Target, a bacterial lipopolysaccharide-assembly protein: MKYMKRFLLICLFSFIAACGYQLEGGGYINKDVTRVAVKVLVNNTSETGADVIFTNALIREILQKTDTKVVDEATATAVIEGTIKSVTFAALSRASAESVIERGISATMDIQMVNKEGEEIWSAMNLSSTESYTTSQDTAADEGNKGTALEKIATRSAERIVSRMLSNF

Starting design, a 75-residue minibinder: QEVSLIELMAMMTKDQLEYLKKHGKVPEKDLKDVGVTKEEFKKLDYNNPKDRAKFYALLMKLFKQFYKEQYQEQQ

This is the structural model for those sequences.
């Protein structure tokens, strides 16, 4: 009788654990990558600092939304690398022919994950994301808005990348 | 308190600037390489495009050395 109560408790904990673990933001990227290294993304755009901003956003998303650890390549079981192919701006709305009040920002990336043998185990090619921001007539504030817009598009791109990596079966 | 390099890399770049101004030990050589004195670094304004560009150049030096060391250990 003593062992029956202990066995039931063990089964109950197993049942609760199984129910609780598949909710949002959990699990390993690409199903089983427990440790990953992230290379600095290649910046093929005219936007200064996009490599730093996009790489940091990707690392942040992995750390915040997954169980995968970001580590140096020596201890990683896979490496993420990629290219920021474009960052473009377009007018979205105007107050007049000479006055733009809202801009769109778009980014396109190639991202891949390779194992220790250098084999590609996951990729997303031509991943495209779009955000908007409000312009300002104050030149300093407008430049700040552009910096914030770069961070917004980098964050959205990282969310899409990591979401696809978590959903890979 | 003090954060790891990976935790610093995971911050938004505006927050990275504020952290490094308050807690970071940025080498004076790296500041000099981007044309910034220690006093000027404490006054950098993220909304100023010239200041932001200097900070991006500094970040690139700090993080590129980390990434480079990370991958060069494989040879």
């Amino acid at each position: 009788m003593k062992y029956m109560k202990r066995f039931l408790l063990i089964c109950l904990f197993s049942f609760i654990a199984a129910c609780g673990y598949q909710l949002e933001g959990g699990g390993y990227i690409n199903k089983d990558v427990t440790r990953v290294a992230v290379k600095v993304l290649v910046n093929n755009t005219s936007e200064t600092g996009a490599d730093v901003i996009f790489t940091n956003a990707l690392i942040r998303e992995i750390l915040q939304k997954t169980d995968t650890k970001v580590v140096d390549e020596a201890t990683a079981t896979a490496v993420i690398e990629g290219t920021i192919k474009s960052v473009t701006f377009a007018a979205l709305s105007r107050a007049s022919a000479e006055s733009v009040i809202e801009r769109g920002i778009s980014a396109t990336m190639d991202i891949q994950m390779v194992n220790k043998e250098g084999e590609e185990i996951w990729s997303a090619m031509n991943l495209s994301s779009t955000e908007s921001y409000t312009t300002s007539q104050d030149t300093a504030a407008d430049e700040g808005n552009k910096g914030t817009a770069l961070e917004k598009i980098a964050t959205r791109s990282a969310e899409r990348i990591v979401s696809r990596m978590l959903s890979n079966f | 308190q003090e954060v790891s390099l990976i935790e610093l890399m995971a911050m938004m770049t505006k927050d990275q600037l504020e952290y490094l101004k308050k807690h970071g030990k940025v080498p004076e050589k790296d500041l000099k390489d981007v044309g910034v004195t220690k006093e000027e670094f404490k006054k950098l304004d993220y909304n100023n495009p010239k200041d932001r560009a200097k900070f991006y150049a500094l970040l690139m030096k700090l993080f590129k050395q980390f990434y480079k060391e990370q991958y060069q250990e494989q040879q």

The site spans helices of the target and a neighbouring strand and loops. Binder residues A10 and M11 meet target R60, while M12 and T13 meet target E151. Binder N47, P49 and R52 sit by target E143, G144 and G147. Along the binder's fifth helix, Y56 and M60 cover target G49, V52 and I53, and Y67 and Y71 reach target K39, V40 and T55. All structures and effects described here come from computation, not from experiment.

The candidate combining N47->F with Q70->R is predicted to bind much less strongly than the starting design. Binder N47 originally rests on target G144, while Q70 has no stable partner. The variant cannot be placed reliably on the target, so contacts do not explain the drop.

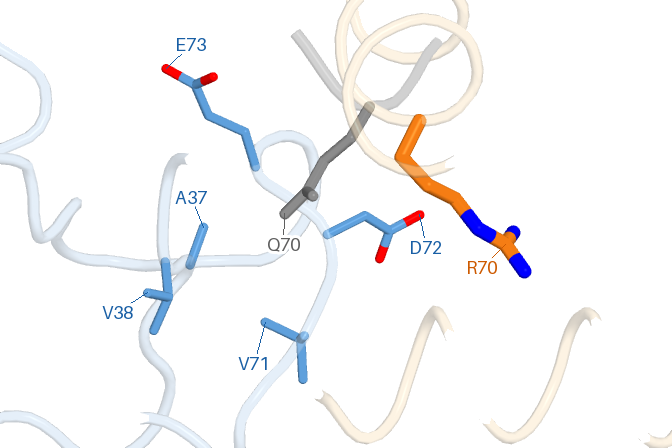
Q70->R overlaid on the earlier pose, with the old side chain in gray, the new one in orange and target A37, V38, V71, D72 and E73 in blue. Dashes in these pictures mark polar contacts in a single prediction; the text goes by what most predictions agree on, which may be fewer bonds.

Candidate T13->R with N47->Q is predicted to behave as a compromised binder. R13 lies against target I53 and E151 but loses threonine's hydrogen bonds to E151, and Q47 leaves target G144. The binder shifts, and its R52 trades bonds to target E143 for hydrogen bonds to G144 and T148. A long arginine may fit poorly where a short hydroxyl side chain bonds at close range.

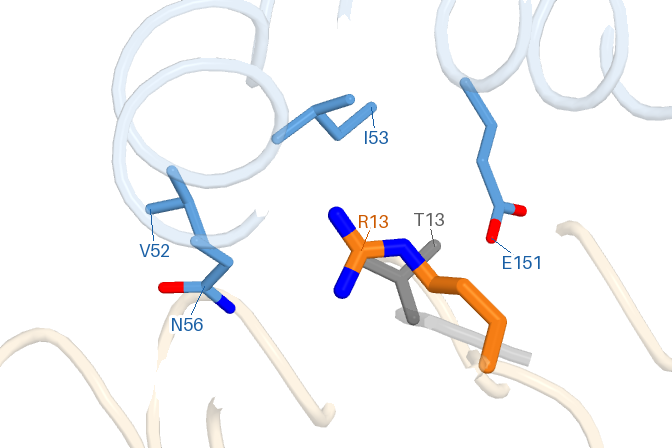
T13->R beside target V52, I53, N56 and E151.

With A10->D and Y71->W, affinity is estimated to be far lower than that of the running best. The original residues touch target R60 and K39, respectively. No dependable pose emerges for the candidate, which leaves the cause open.

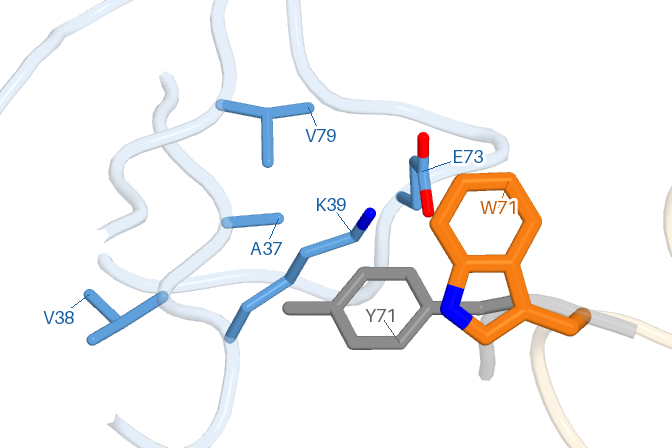
Y71->W overlaid on the earlier pose, near target V38, K39 and E73.

The T13->Y, Y67->W and Y71->F candidate is expected to bind less strongly. It replaces the threonine bonded to target E151 and alters the rings lying on target K39, V40 and T55. Added bulk at binder positions 13 and 67 could be a problem, but the new placement is too uncertain to tell.

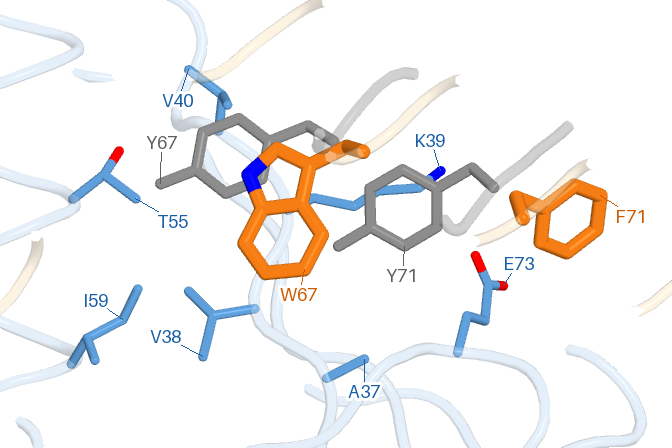
Y67->W and Y71->F overlaid on the earlier pose, near target K39, V40, T55 and I59.

Candidate F63->R with Q70->L is modelled as a greatly improved binder and becomes the running best. F63 only grazes target N56, whereas R63 hydrogen-bonds to the target's V38 backbone and leans on V40. L70 replaces an unengaged glutamine and meets target L63 and V70, plausibly burying nonpolar surface. The pose shifts, bringing binder T13 onto target I53, Y71 onto target V71, and Q74 into a hydrogen bond with the target's V70 backbone. Both substitutions carry forward, their shares of the gain unknown.

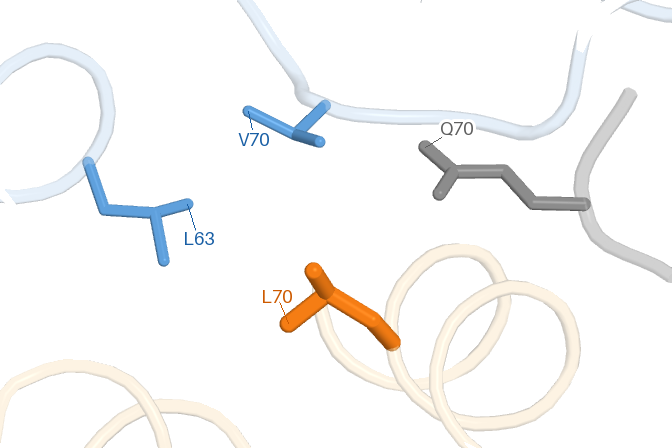
Q70->L beside target L63 and V70, with the old binder overlaid on the new pose.

For N47->W with P49->Y, estimated affinity falls far below that of the running best. W47 still touches target G144, but Y49 only skims target E143, where proline sat closely. Binder T13, R52 and L70 also lose contact with target I53, G147 and L63, respectively, suggesting that large rings at this edge disturb the wider fit.

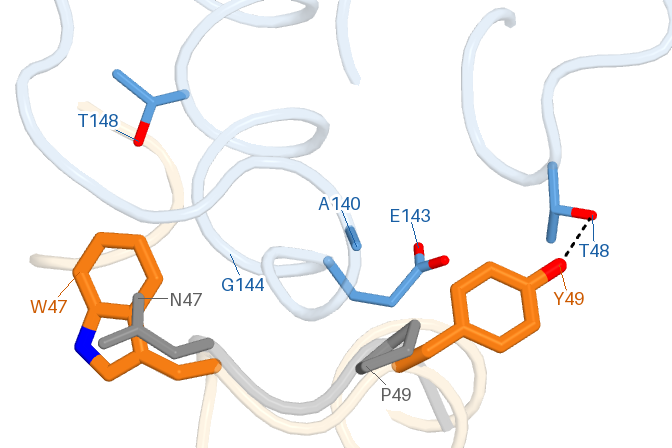
N47->W and P49->Y near target A140, E143, G144 and T148.

The A10->Q, R63->F and Y67->Q candidate is predicted to bind more strongly, and all three substitutions pass into the new running best. A10 by now touches target Q64; Q10 keeps that contact, adds a backbone hydrogen bond to it and reaches target L63. The restored F63 gives up arginine's hydrogen bond but spreads over target V40, V52, T55, N56 and I59, a largely nonpolar surface suited to a ring. Q67 retains tyrosine's bond to the target's V38 backbone and contact with I59, and adds target V70 and V71. Binder T13 and Q16 gain hydrogen bonds to target N56, and K68 meets target D72. The slimmer Q67 may help F63 settle, though no candidate tests this alone.

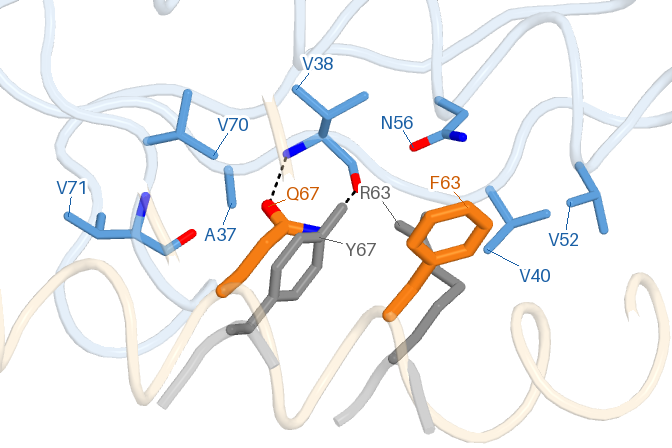
Y67->Q and R63->F among target V38, V40, V52, N56, V70 and V71.

Candidate Q16->Y, F63->N and Q67->Y is expected to behave as a weaker binder. Y16 loses the hydrogen bond to target N56. N63 forms one there, but at the expense of phenylalanine's broad packing, and Y67 keeps the bond to target V38 while leaving I59 and V70. The new polar contact seems a poor exchange for the lost nonpolar cover.

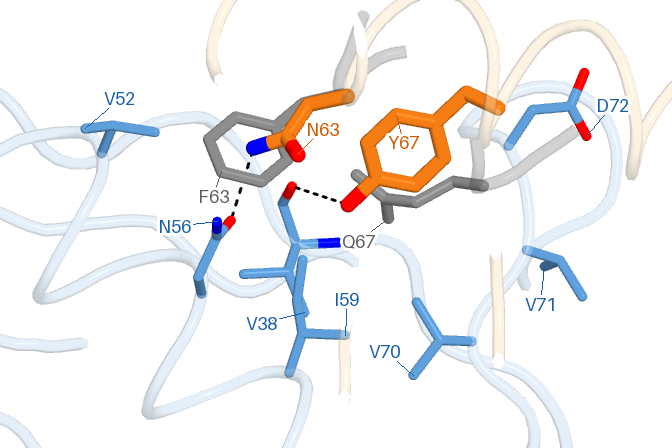
Q67->Y and F63->N among target V38, V52, N56, I59 and V71.

The affinity of the Q16->N and L59->Q candidate is estimated to be much lower than that of the running best. N16, one carbon shorter, no longer bonds to target N56, and Q59 puts a polar amide against target V52 in place of leucine. Binder Q10 and T13 also lose hydrogen bonds to target Q64 and N56. Either the shorter reach or the polarity mismatch could be responsible.

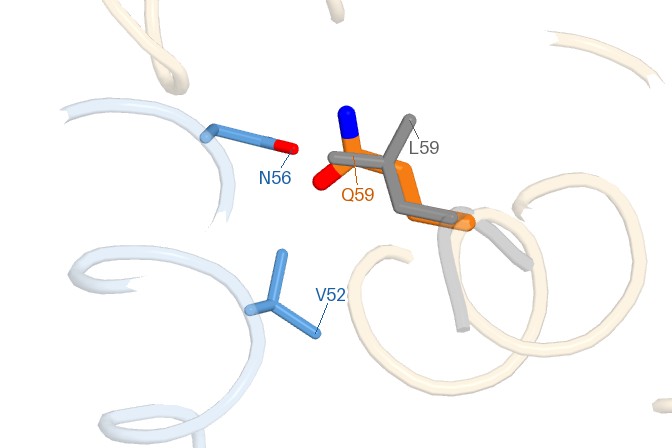
L59->Q beside target V52 and N56.

The T13->A and Y56->Q candidate is computed to bind far less strongly. A13 preserves the backbone hydrogen bond to target E151, but has no hydroxyl for target N56 and E151 and no longer touches I53. Q56 stays on target G49 and I53 while losing tyrosine's contacts with T48 and V52. Both substitutions thin the interface, and both may contribute.

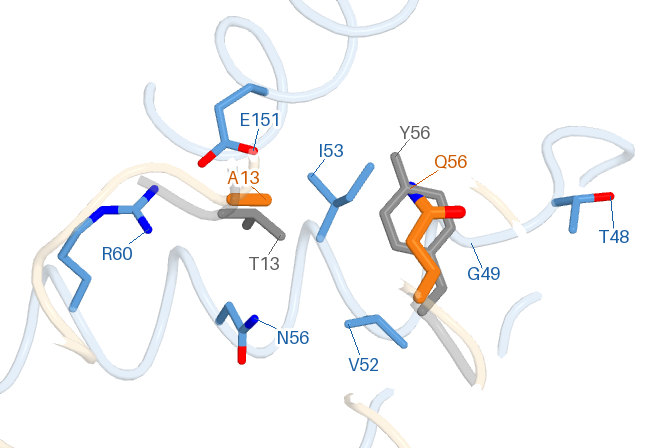
Y56->Q and T13->A near target T48, G49, V52, I53, N56 and E151.

Candidate Q16->S, F63->H and Q67->H is predicted to be a severely compromised binder. S16 falls short of target N56. H63 keeps target V40, T55 and I59 but misses V52 and N56, so a smaller, more polar ring appears to fill this surface less well. H67 bonds to the target backbone at V71 instead of V38 and moves against D72.

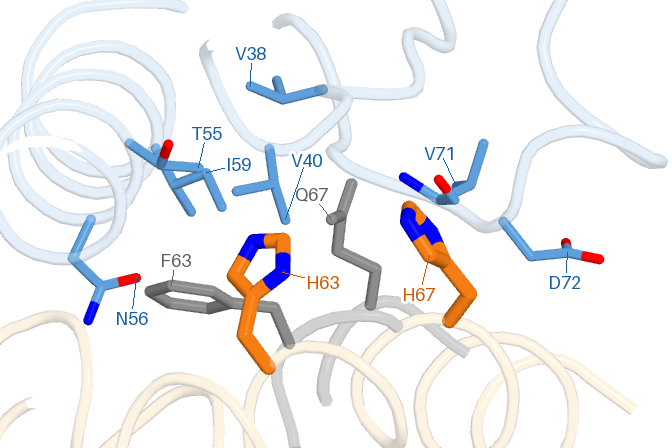
F63->H and Q67->H among target V38, V40, T55, I59, V71 and D72.

With Y56->Q and Q67->Y, affinity is estimated to be far below that of the running best. Q56 touches target V52 and I53 but not T48 or G49. Y67 holds the bond to target V38 while exchanging V70 and V71 for D72, and binder F63 comes off target I59. As in the earlier Y56->Q candidate, glutamine covers less than the ring, although neither case isolates its cost.

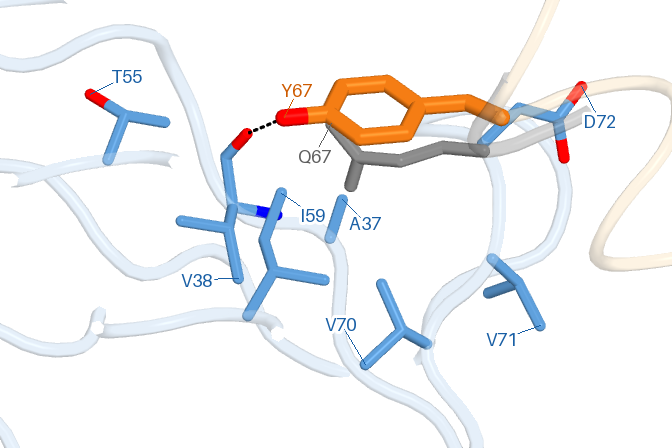
Q67->Y near target V38, I59, V70, V71 and D72.

The R52->N, F63->W and Y71->T candidate is expected to bind much more weakly. In the running best, R52 lies on target G147, F63 fills the patch around target V40 and I59, and Y71 covers target V71 and T75. Tryptophan may be too large for that patch, but there is no trustworthy pose to confirm it.

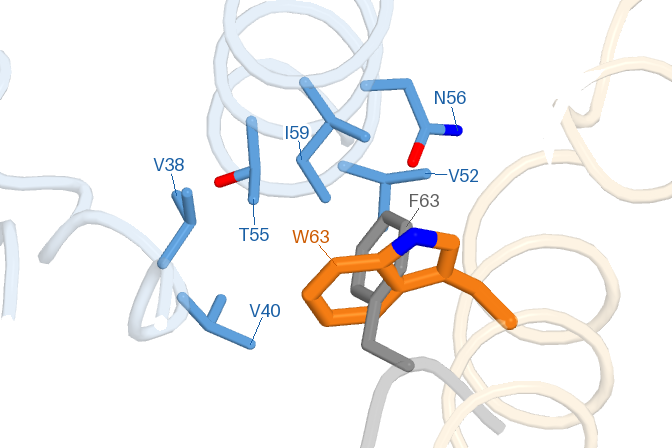
F63->W among target V40, V52, T55, N56 and I59.

Candidate M11->F, M12->I and K68->Y is modelled as a far poorer binder. Beforehand, M11 makes a backbone hydrogen bond to target R60, M12 rests on target E151 and K68 on target D72. The variant's position is unresolved, so the loss cannot be traced to a particular contact.

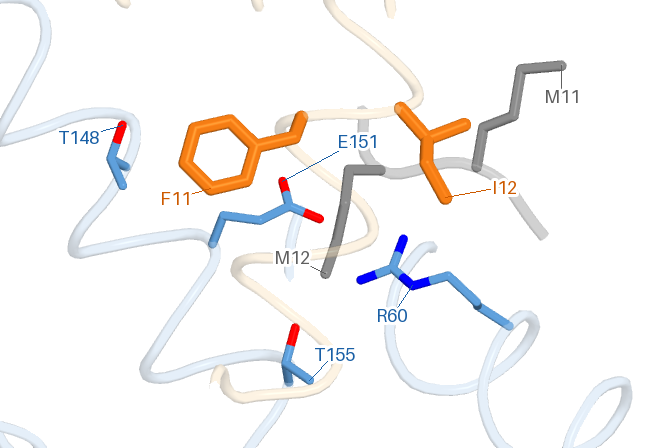
M12->I and M11->F overlaid on the earlier pose, near target R60, T148, E151 and T155.

For M12->N with Q67->Y, estimated affinity is much lower than that of the running best. N12 still touches target E151, and Y67 still bonds to target V38, though it leaves V70 and V71. Binder Q10 loses target L63 and its hydrogen bond to Q64, and K68 parts from target D72. These scattered losses may add up, but none clearly explains so large a drop.

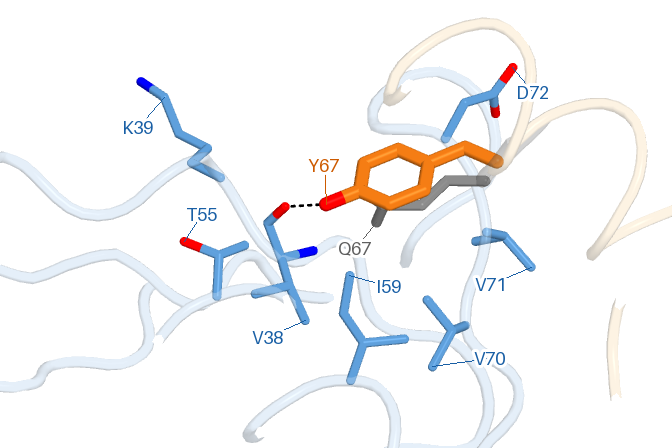
Q67->Y beside target V38, K39, I59, V70 and V71.

The T13->Q and P49->Q candidate is predicted to bind far less strongly. Q13 keeps the backbone hydrogen bond to target E151 and the contact with I53, but lacks threonine's side-chain bonds to target N56 and E151. Q49 hardly reaches target E143, and binder Q10 and Q16 lose their hydrogen bonds. Polarity alone seems insufficient at position 13, though removing proline may also matter.

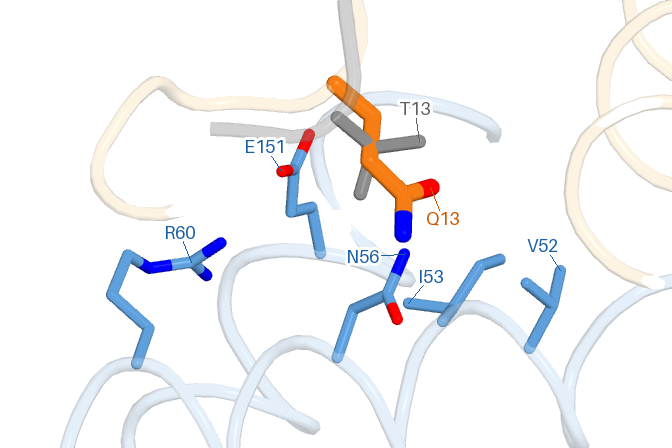
T13->Q near target I53, N56, R60 and E151.

The best design overall comes from the A10->Q, R63->F and Y67->Q candidate. It differs from the start by A10->Q, Y67->Q and Q70->L, and is predicted to bind far more strongly, with a confidently modelled interface.

Final design: QEVSLIELMQMMTKDQLEYLKKHGKVPEKDLKDVGVTKEEFKKLDYNNPKDRAKFYALLMKLFKQFQKELYQEQQ

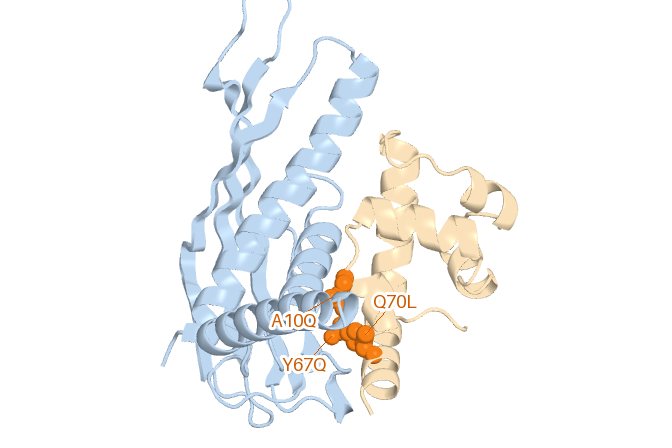
The final complex, with the target in pale blue, the binder in pale orange and the side chains that differ from the start as orange spheres.

Against this target, the predictions favor a helix with a nonpolar face: tyrosine at binder position 56, leucine at 59, methionine at 60 and phenylalanine at 63, together covering target V40, V52, I53 and I59. Arginine at 63 also appears in an improved candidate, whereas asparagine, histidine and tryptophan appear only in poorer ones. Further along, the favored design uses glutamine at 67 to bond to the target's V38 backbone, with leucine at 70 and tyrosine at 71 over target V70 and V71.

The predictions also favor polar side chains of matching length beside this core: threonine at binder position 13 for target E151 and N56, glutamine at 16 for target N56, and glutamine at 10 against target L63 and Q64. They disfavor replacing binder T13 or Q16, putting glutamine at 56 or 59, adding large rings at 47 and 49, and altering the M11 and M12 loop. Every candidate combines substitutions, so these preferences for single positions remain inferences.